The target was a DUF3168 domain-containing protein from Zavarzinia, possibly just one domain of it, and the binder was a 113-residue nanobody. All structures and binding effects here are computed estimates, still untested by experiment.

Target sequence: MIDPVIARLKATAMPPLRLIEGMAELASLAGKQPRAMPAAYVVPLDERAEPAATTLRVRQRVTVTFGVIVIARNVSDLGRGGASLADLAPVREAVRAALLGWGEGDGVTDSPITFAGGQVLDADAGLVAWQDSFTTALYYQQS

Starting nanobody: QVQLQESGGGLVQPGGSLRLSCAASGTPSGFGPMGWYRQAPGKERELVASITLLDTTNYAESVEGRFTISRDNVKNTLYLQMNSLKPEDTAMYYCRDGYSGSWGQGTQVTVSS

Predicted complex (target, then binder):
């Protein structure tokens, strides 16, 4: 479901986002910066299965957590870190507006996407990286 | 859900070098900082080096200039290059995922003349 989330963000959160990519592109950054900022990277974080709900065919509800990592210029890095969080606020708000309550109605997820939390990942080297986490559900079942 | 496995420890003479690896498996709960810690017998575990998503590094004063932390996000592997090793570097070395708080099992480094 990562690719549908990327497509959703491209359709509804550009602007303010300038670049939206996935885990492979984030992994290739390795000390480099995104080609355009503010950038978002949609990544898988966690899956937790509930016990199977059926006696005849396996069907499980799986809670899925994914992240949206936003990277933006840290204009206050030259002396302070505080202004970088203000630069993130409208970007993070656009991501939440695009994703909260979405997914189930389009067959992407089996429950609406909800916000799970946020945290700073890095605030140095002229950049700030922030991860927002979202939860949803999928049903995995025997074909 | 992250599982960490260290390797690359061993016995080495003073002044020698070792490269530790930490293979991470499973889906990480986040892309927070990762680090190497060490614990000598009878001592508390201490931070040796840490690295963030954008490769911001931090080192313990006792190892600065001699050790280098790096990560390969494609291979999901954390490295510690240890140069100019001293007997006081002898310890069990642990990898930690700072976001989940998960630890590896450790790899022994012994520097003996």
């Amino acid at each position: 479901m990562i690719d549908p989330v990327i497509a959703r963000l491209k359709a509804t959160a550009m602007p303010p986002l300038r670049l939206i990519e996935g885990m492979a592109e984030l992994a290739s950054l390795a000390g480099k910066q995104p080609r355009a900022m503010p950038a978002a990277y949609v990544v898988p974080l966690d899956e937790r299965a509930e016990p199977a709900a059926t006696t005849l065919r396996v069907r499980q509800r799986v809670t899925v957590t994914f992240g949206v990592i936003v990277i933006a210029r840290n204009v206050s890095d030259l002396g302070r870190g505080g202004a970088s969080l203000a630069d993130l606020a409208p970007v993070r708000e656009a991501v939440r507006a695009a994703l909260l309550g979405w997914g189930e109605g389009d067959g992407v997820t089996d429950s609406p996407i909800t916000f799970a939390g946020g945290q700073v990942l890095d605030a140095d080297a002229g950049l700030v990286a922030w991860q927002d986490s979202f939860t949803t559900a999928l049903y995995y079942q025997q074909s | 859900q992250v599982q960490l496995q260290e390797s690359g420890g061993g016995l080495v003479q003073p002044g020698g070098s070792l490269r530790l690896s930490c293979a991470a498996s499973g889906t990480p709960s986040g892309f927070g900082p990762m680090g190497w810690y060490r614990q000598a017998p009878g001592k508390e575990r201490e931070l040796v080096a840490s690295i963030t998503l954008l490769d911001t590094t931090n080192y313990a004063e006792s190892v600065e200039g001699r050790f280098t932390i790096s990560r390969d996000n494609v291979k999901n592997t954390l490295y510690l290059q240890m140069n100019s090793l001293k007997p006081e570097d002898t310890a069990m070395y642990y990898c930690r995922d700072g976001y989940s708080g998960s630890w590896g099992q450790g790899t022994q480094v012994t520097v003996s003349s």

Numbering runs sequentially along each chain. At the outset, CDR1 Phe31 lay against the target's hydrophobic Met23, Leu26, Val43, Leu45 and Ile69, with binder Thr27 also touching Leu45. In CDR2, Thr52, Thr56 and the Leu54 backbone hydrogen-bonded to target Asp122, while Leu53 met target Leu26 and Asp55 reached target Gly31. CDR3 Tyr99 rested on target Gln119.

## Variant 1

Asp55→Gln was predicted to bind more tightly and became the incumbent. Glutamine gave up the hydrogen bond to the target's Gly31 backbone but still touched that residue, and binder Leu54 gained contact with target Ala129. Removing a negative charge near target Asp122 and Asp124 may have helped.

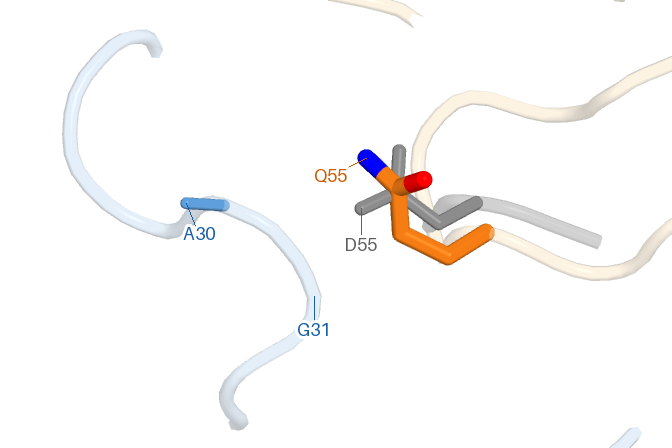
Asp55→Gln beside target Ala30 and Gly31, with the old side chain gray, the new one orange and target residues blue. Throughout, dashed lines are the polar contacts of just the one model drawn; the description keeps to bonds found in a majority of the models.

## Variant 2

Leu54→Phe weakened predicted binding and was dropped. Leucine had lain against target Asp122, Leu127 and Ala129. The variant could not be placed reliably, leaving it unclear why the larger ring fared poorly among these neighbours.

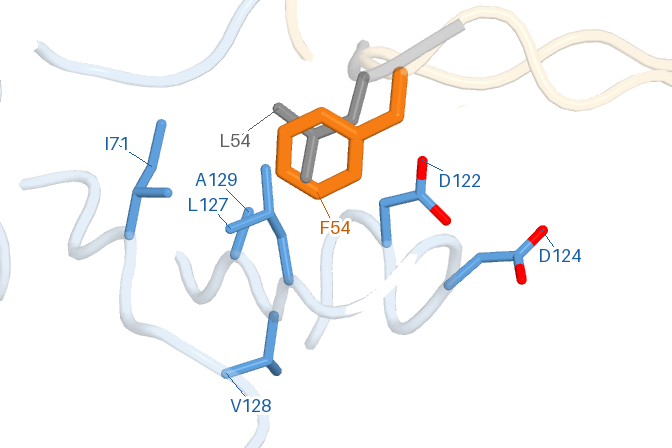
Leu54→Phe near target Ile71, Asp122, Leu127 and Ala129.

## Variant 3

Gly32→Ala/Leu54→Glu/Tyr99→Phe was predicted to bind far more weakly, and its position was uncertain. Glu54 put a negative charge where leucine had met target Asp122 and Leu127, while Phe99 lacked the hydroxyl that presumably bonded to target Gln131. Either could have hurt, as could enlarging Gly32 beside target Leu121.

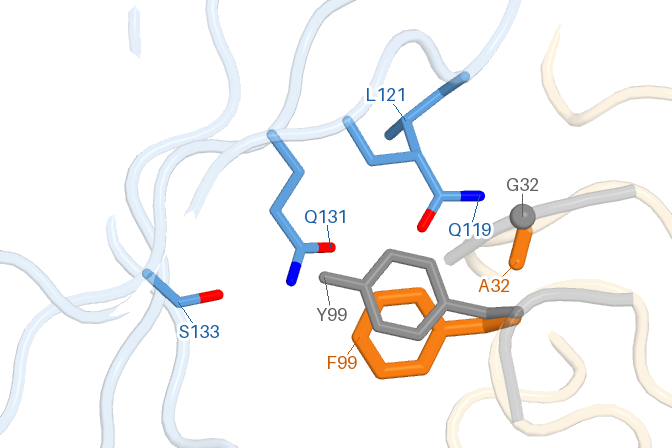
Tyr99→Phe and Gly32→Ala, laid onto the earlier pose, near target Gln119, Leu121 and Gln131.

## Variant 4

With Thr27→Val/Thr52→Asn/Leu53→Tyr, predicted binding fell sharply. The replaced residues had touched target Asp46, Asp122 and Leu26, respectively. No dependable arrangement emerged; disturbing the Thr52 hydrogen bond to Asp122 was one possible cause among several.

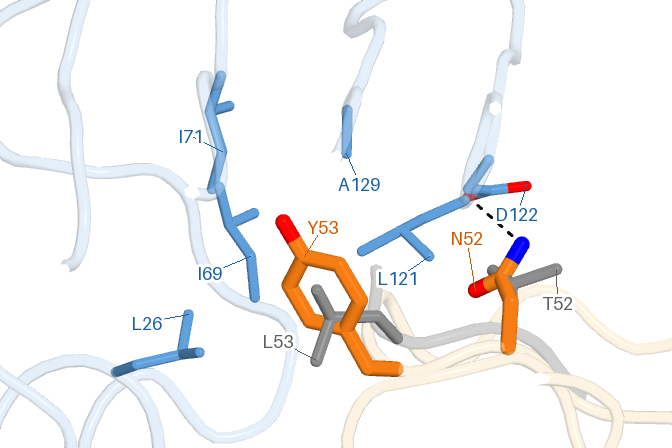
Leu53→Tyr and Thr52→Asn near target Leu26, Ile71 and Asp122.

## Variant 5

Pro33→Thr left predicted binding about the same and was not kept. Both residues only grazed target Leu121. Binder Leu54 lost target Ala129 and binder Thr56 lost its bond to target Asp122, apparently at little cost.

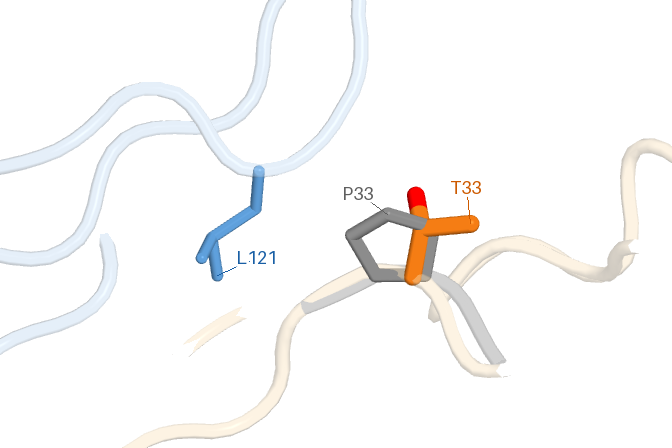
Pro33→Thr beside target Leu121.

## Variant 6

Tyr99→Leu made little difference to predicted binding, so tyrosine stayed. Leucine retained contact with target Gln119 but relinquished Leu121 and Gln131, including the hydrogen bond. Those extra interactions seemed dispensable.

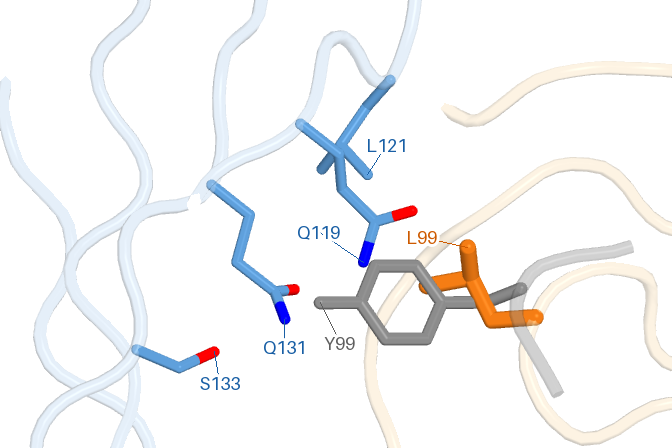
Tyr99→Leu near target Gln119, Leu121 and Gln131.

## Variant 7

Thr27→Ile/Leu53→Pro/Thr56→Val was expected to bind much more weakly, with no trustworthy placement. It removed hydroxyls beside target Asp46 and Asp122 and substituted proline for the leucine touching target Leu26. Proline may have distorted CDR2, though no change was isolated.

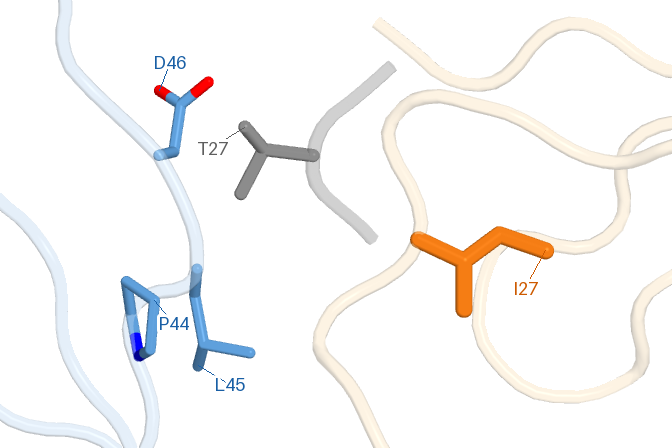
Thr27→Ile, laid onto the earlier pose, near target Pro44, Leu45 and Asp46.

## Variant 8

Ser29→Asn/Gly30→Ser/Leu53→Phe/Leu54→Phe tightened predicted binding and took over as the incumbent. Where Leu53 had reached only target Leu26, Phe53 also covered Ile69, Ile71, Leu121, Asp122 and Ala129. Phe54 added target Ile71 and Val128 to its contacts, with a backbone bond to Asp122. Asn29 bonded to the target's Leu45 backbone, replacing serine's link to Gln131, and Ser30 brushed target Gln119. Binder Thr56 and Tyr99 lost hydrogen bonds.

Broader coverage of the hydrophobic strands plausibly outweighed those losses. Since Phe54 alone had been unfavourable, any benefit from it apparently depended on the accompanying changes.

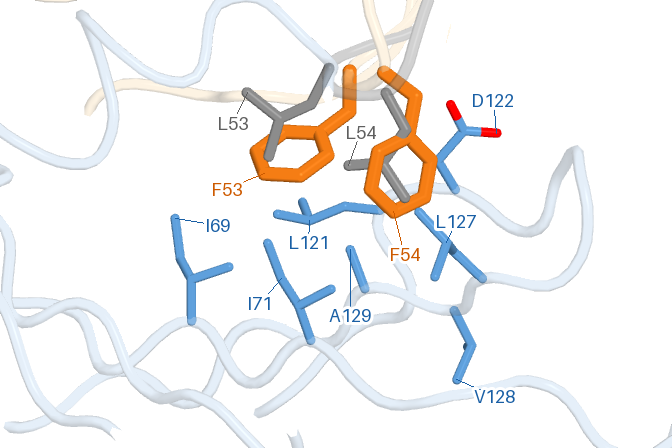
Leu54→Phe and Leu53→Phe near target Ile69, Ile71, Leu121, Leu127 and Ala129.

## Variant 9

Predicted binding was far weaker for Gly32→Asn/Phe53→Ile/Tyr99→Ser, whose placement remained unresolved. Isoleucine probably could not fill the space Phe53 had occupied. However, Asn32 also added bulk near target Leu121, and Ser99 shortened the side chain that had bonded to target Gln119.

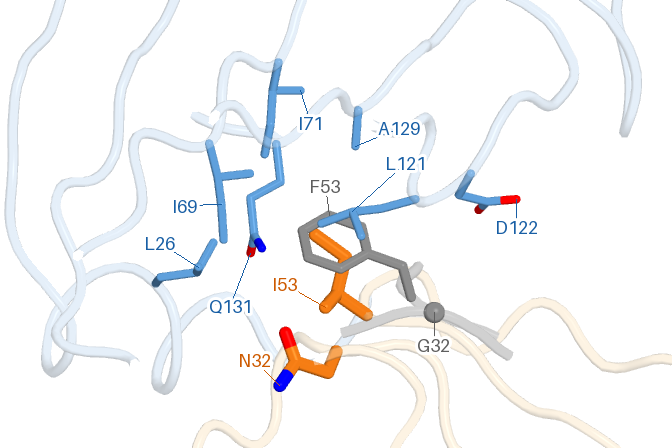
Phe53→Ile and Gly32→Asn near target Leu26, Ile69, Leu121 and Gln131.

## Variant 10

Met34→Lys had essentially no effect on predicted binding and was set aside. Neither side chain made lasting contact with the target.

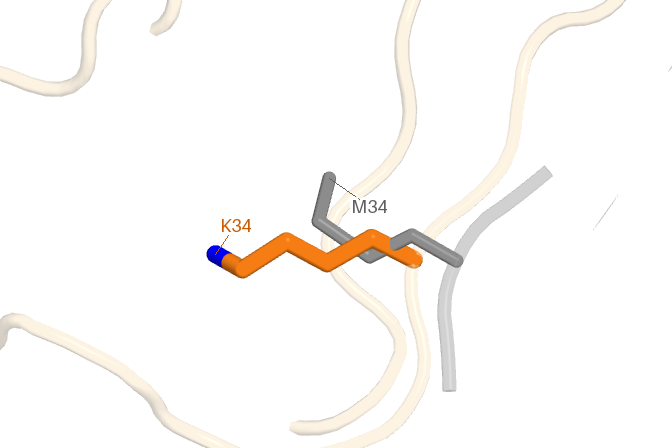
Met34→Lys, with no target residue close enough to draw.

## Variant 11

Asn29→Ser/Phe54→Leu/Gln55→Asp/Asn58→Lys was predicted to bind much more weakly. Leu54 kept target Asp122 but lost Ile71, Leu127, Val128 and Ala129. Ser29 traded the bond to target Leu45 for one to Gln131, Asp55 bonded to target Gly31 again while losing Ala30, and position 58 stayed out of contact. Reduced hydrophobic packing and the restored negative charge may both have contributed.

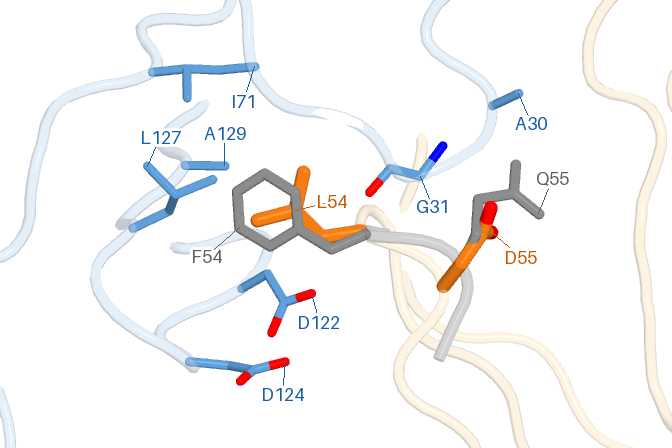
Phe54→Leu and Gln55→Asp near target Gly31, Ile71, Asp122 and Leu127.

## Variant 12

Thr52→Ile caused a large drop in predicted binding, and the nanobody could no longer be positioned with confidence. Threonine had hydrogen-bonded to target Asp122. Isoleucine is bulkier and has no hydroxyl, suggesting that this aspartate needed a small polar partner.

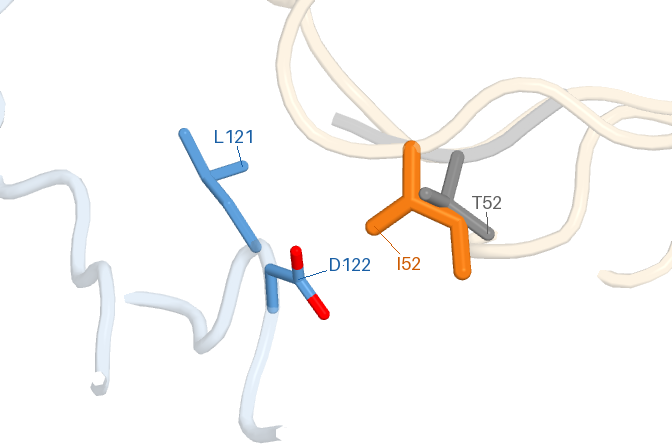
Thr52→Ile beside target Leu121 and Asp122.

## Variant 13

Pro28→Gly/Met34→Lys/Gly98→Glu was predicted to bind more tightly and was carried forward. Pro28 had rested on target Asp46, whereas Gly28 just skimmed target Gln119; positions 34 and 98 made no persistent contact. Binder Gly26 and Phe31 gained backbone bonds to target Asp46 and Gln131, respectively, although Phe31 lost Met23 and Leu121. Framework Asn73 reached target Ala27. Glycine's flexibility may have let CDR1 resettle, but its contribution was not isolated.

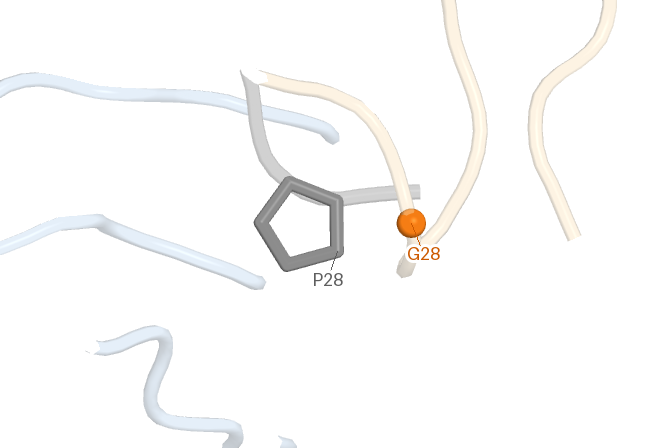
Pro28→Gly, with the old binder laid onto the new pose and no target residue close enough to draw.

## Variant 14

Asn58→Lys was predicted to bind about as tightly as the incumbent, which stood. Neither residue consistently touched the target. This suggested that Lys58 had not driven the loss in variant 11.

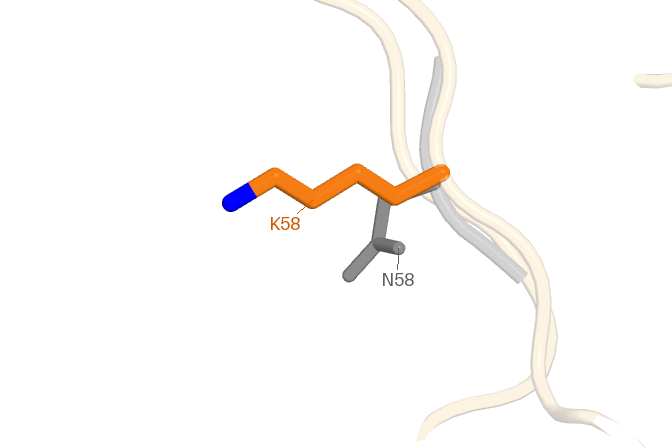
Asn58→Lys, with no target residue near enough to show.

## Variant 15

Thr27→Ala/Phe31→His/Phe54→Leu greatly weakened predicted binding and was discarded. His31 retained target Ile69 and the backbone bond to Gln131 but lost Leu26, Val43 and Leu45. Leu54 lost target Ile71, Val128 and Ala129, while Ala27, like threonine, scarcely met the target. Uncovering both hydrophobic patches was the likely cause.

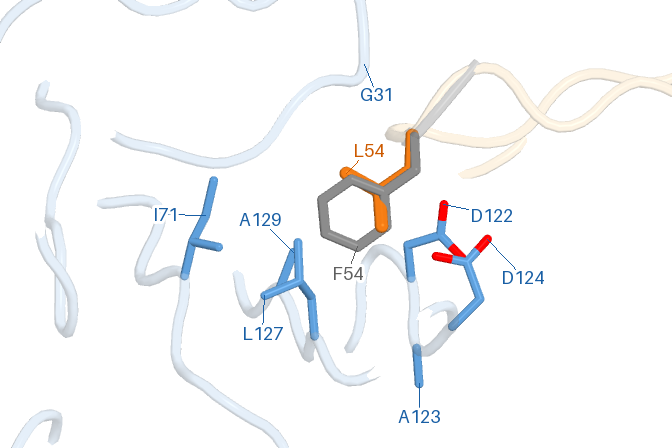
Phe54→Leu near target Ile71, Asp122, Leu127 and Ala129.

## What the predictions favoured

Variant 13 was the best overall, predicted to bind far more tightly than the start, with moderate confidence in its interface. It carried Pro28→Gly/Ser29→Asn/Gly30→Ser/Met34→Lys/Leu53→Phe/Leu54→Phe/Asp55→Gln/Gly98→Glu.

Final nanobody: QVQLQESGGGLVQPGGSLRLSCAASGTGNSFGPKGWYRQAPGKERELVASITFFQTTNYAESVEGRFTISRDNVKNTLYLQMNSLKPEDTAMYYCRDEYSGSWGQGTQVTVSS

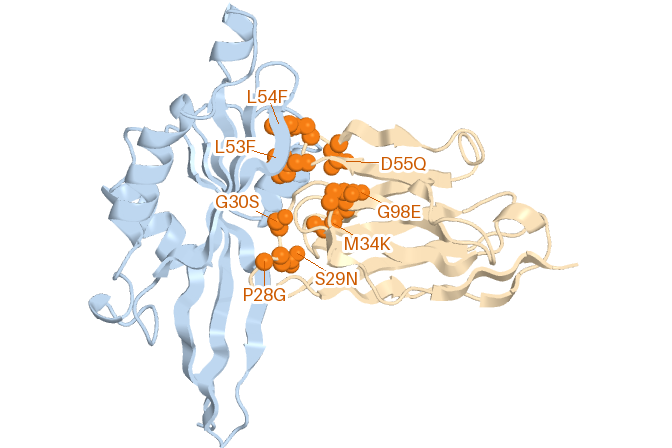
The final complex, with the target pale blue, the binder pale orange and side chains that differ from the start as orange spheres.

The predictions favoured three aromatic rings across the target's hydrophobic face: binder Phe31 on Leu26, Val43, Leu45 and Ile69; Phe53 between Leu26, Ile71 and Leu121; and Phe54, in company with Phe53, on Ile71, Leu127 and Ala129. Around them, the preferred partners were polar and uncharged: binder Thr52 at target Asp122, Gln55 at target Gly31 and, less certainly, Asn29 at the target's Leu45 backbone. Binder positions 33, 34, 58 and 99 tolerated the single changes tried.

The predictions argued against losing the hydroxyl at binder position 52, placing aspartate at 55, or introducing Phe54 on its own. Variants that shrank the rings or replaced binder Gly32 also fared poorly, although those changes were only tried in combinations.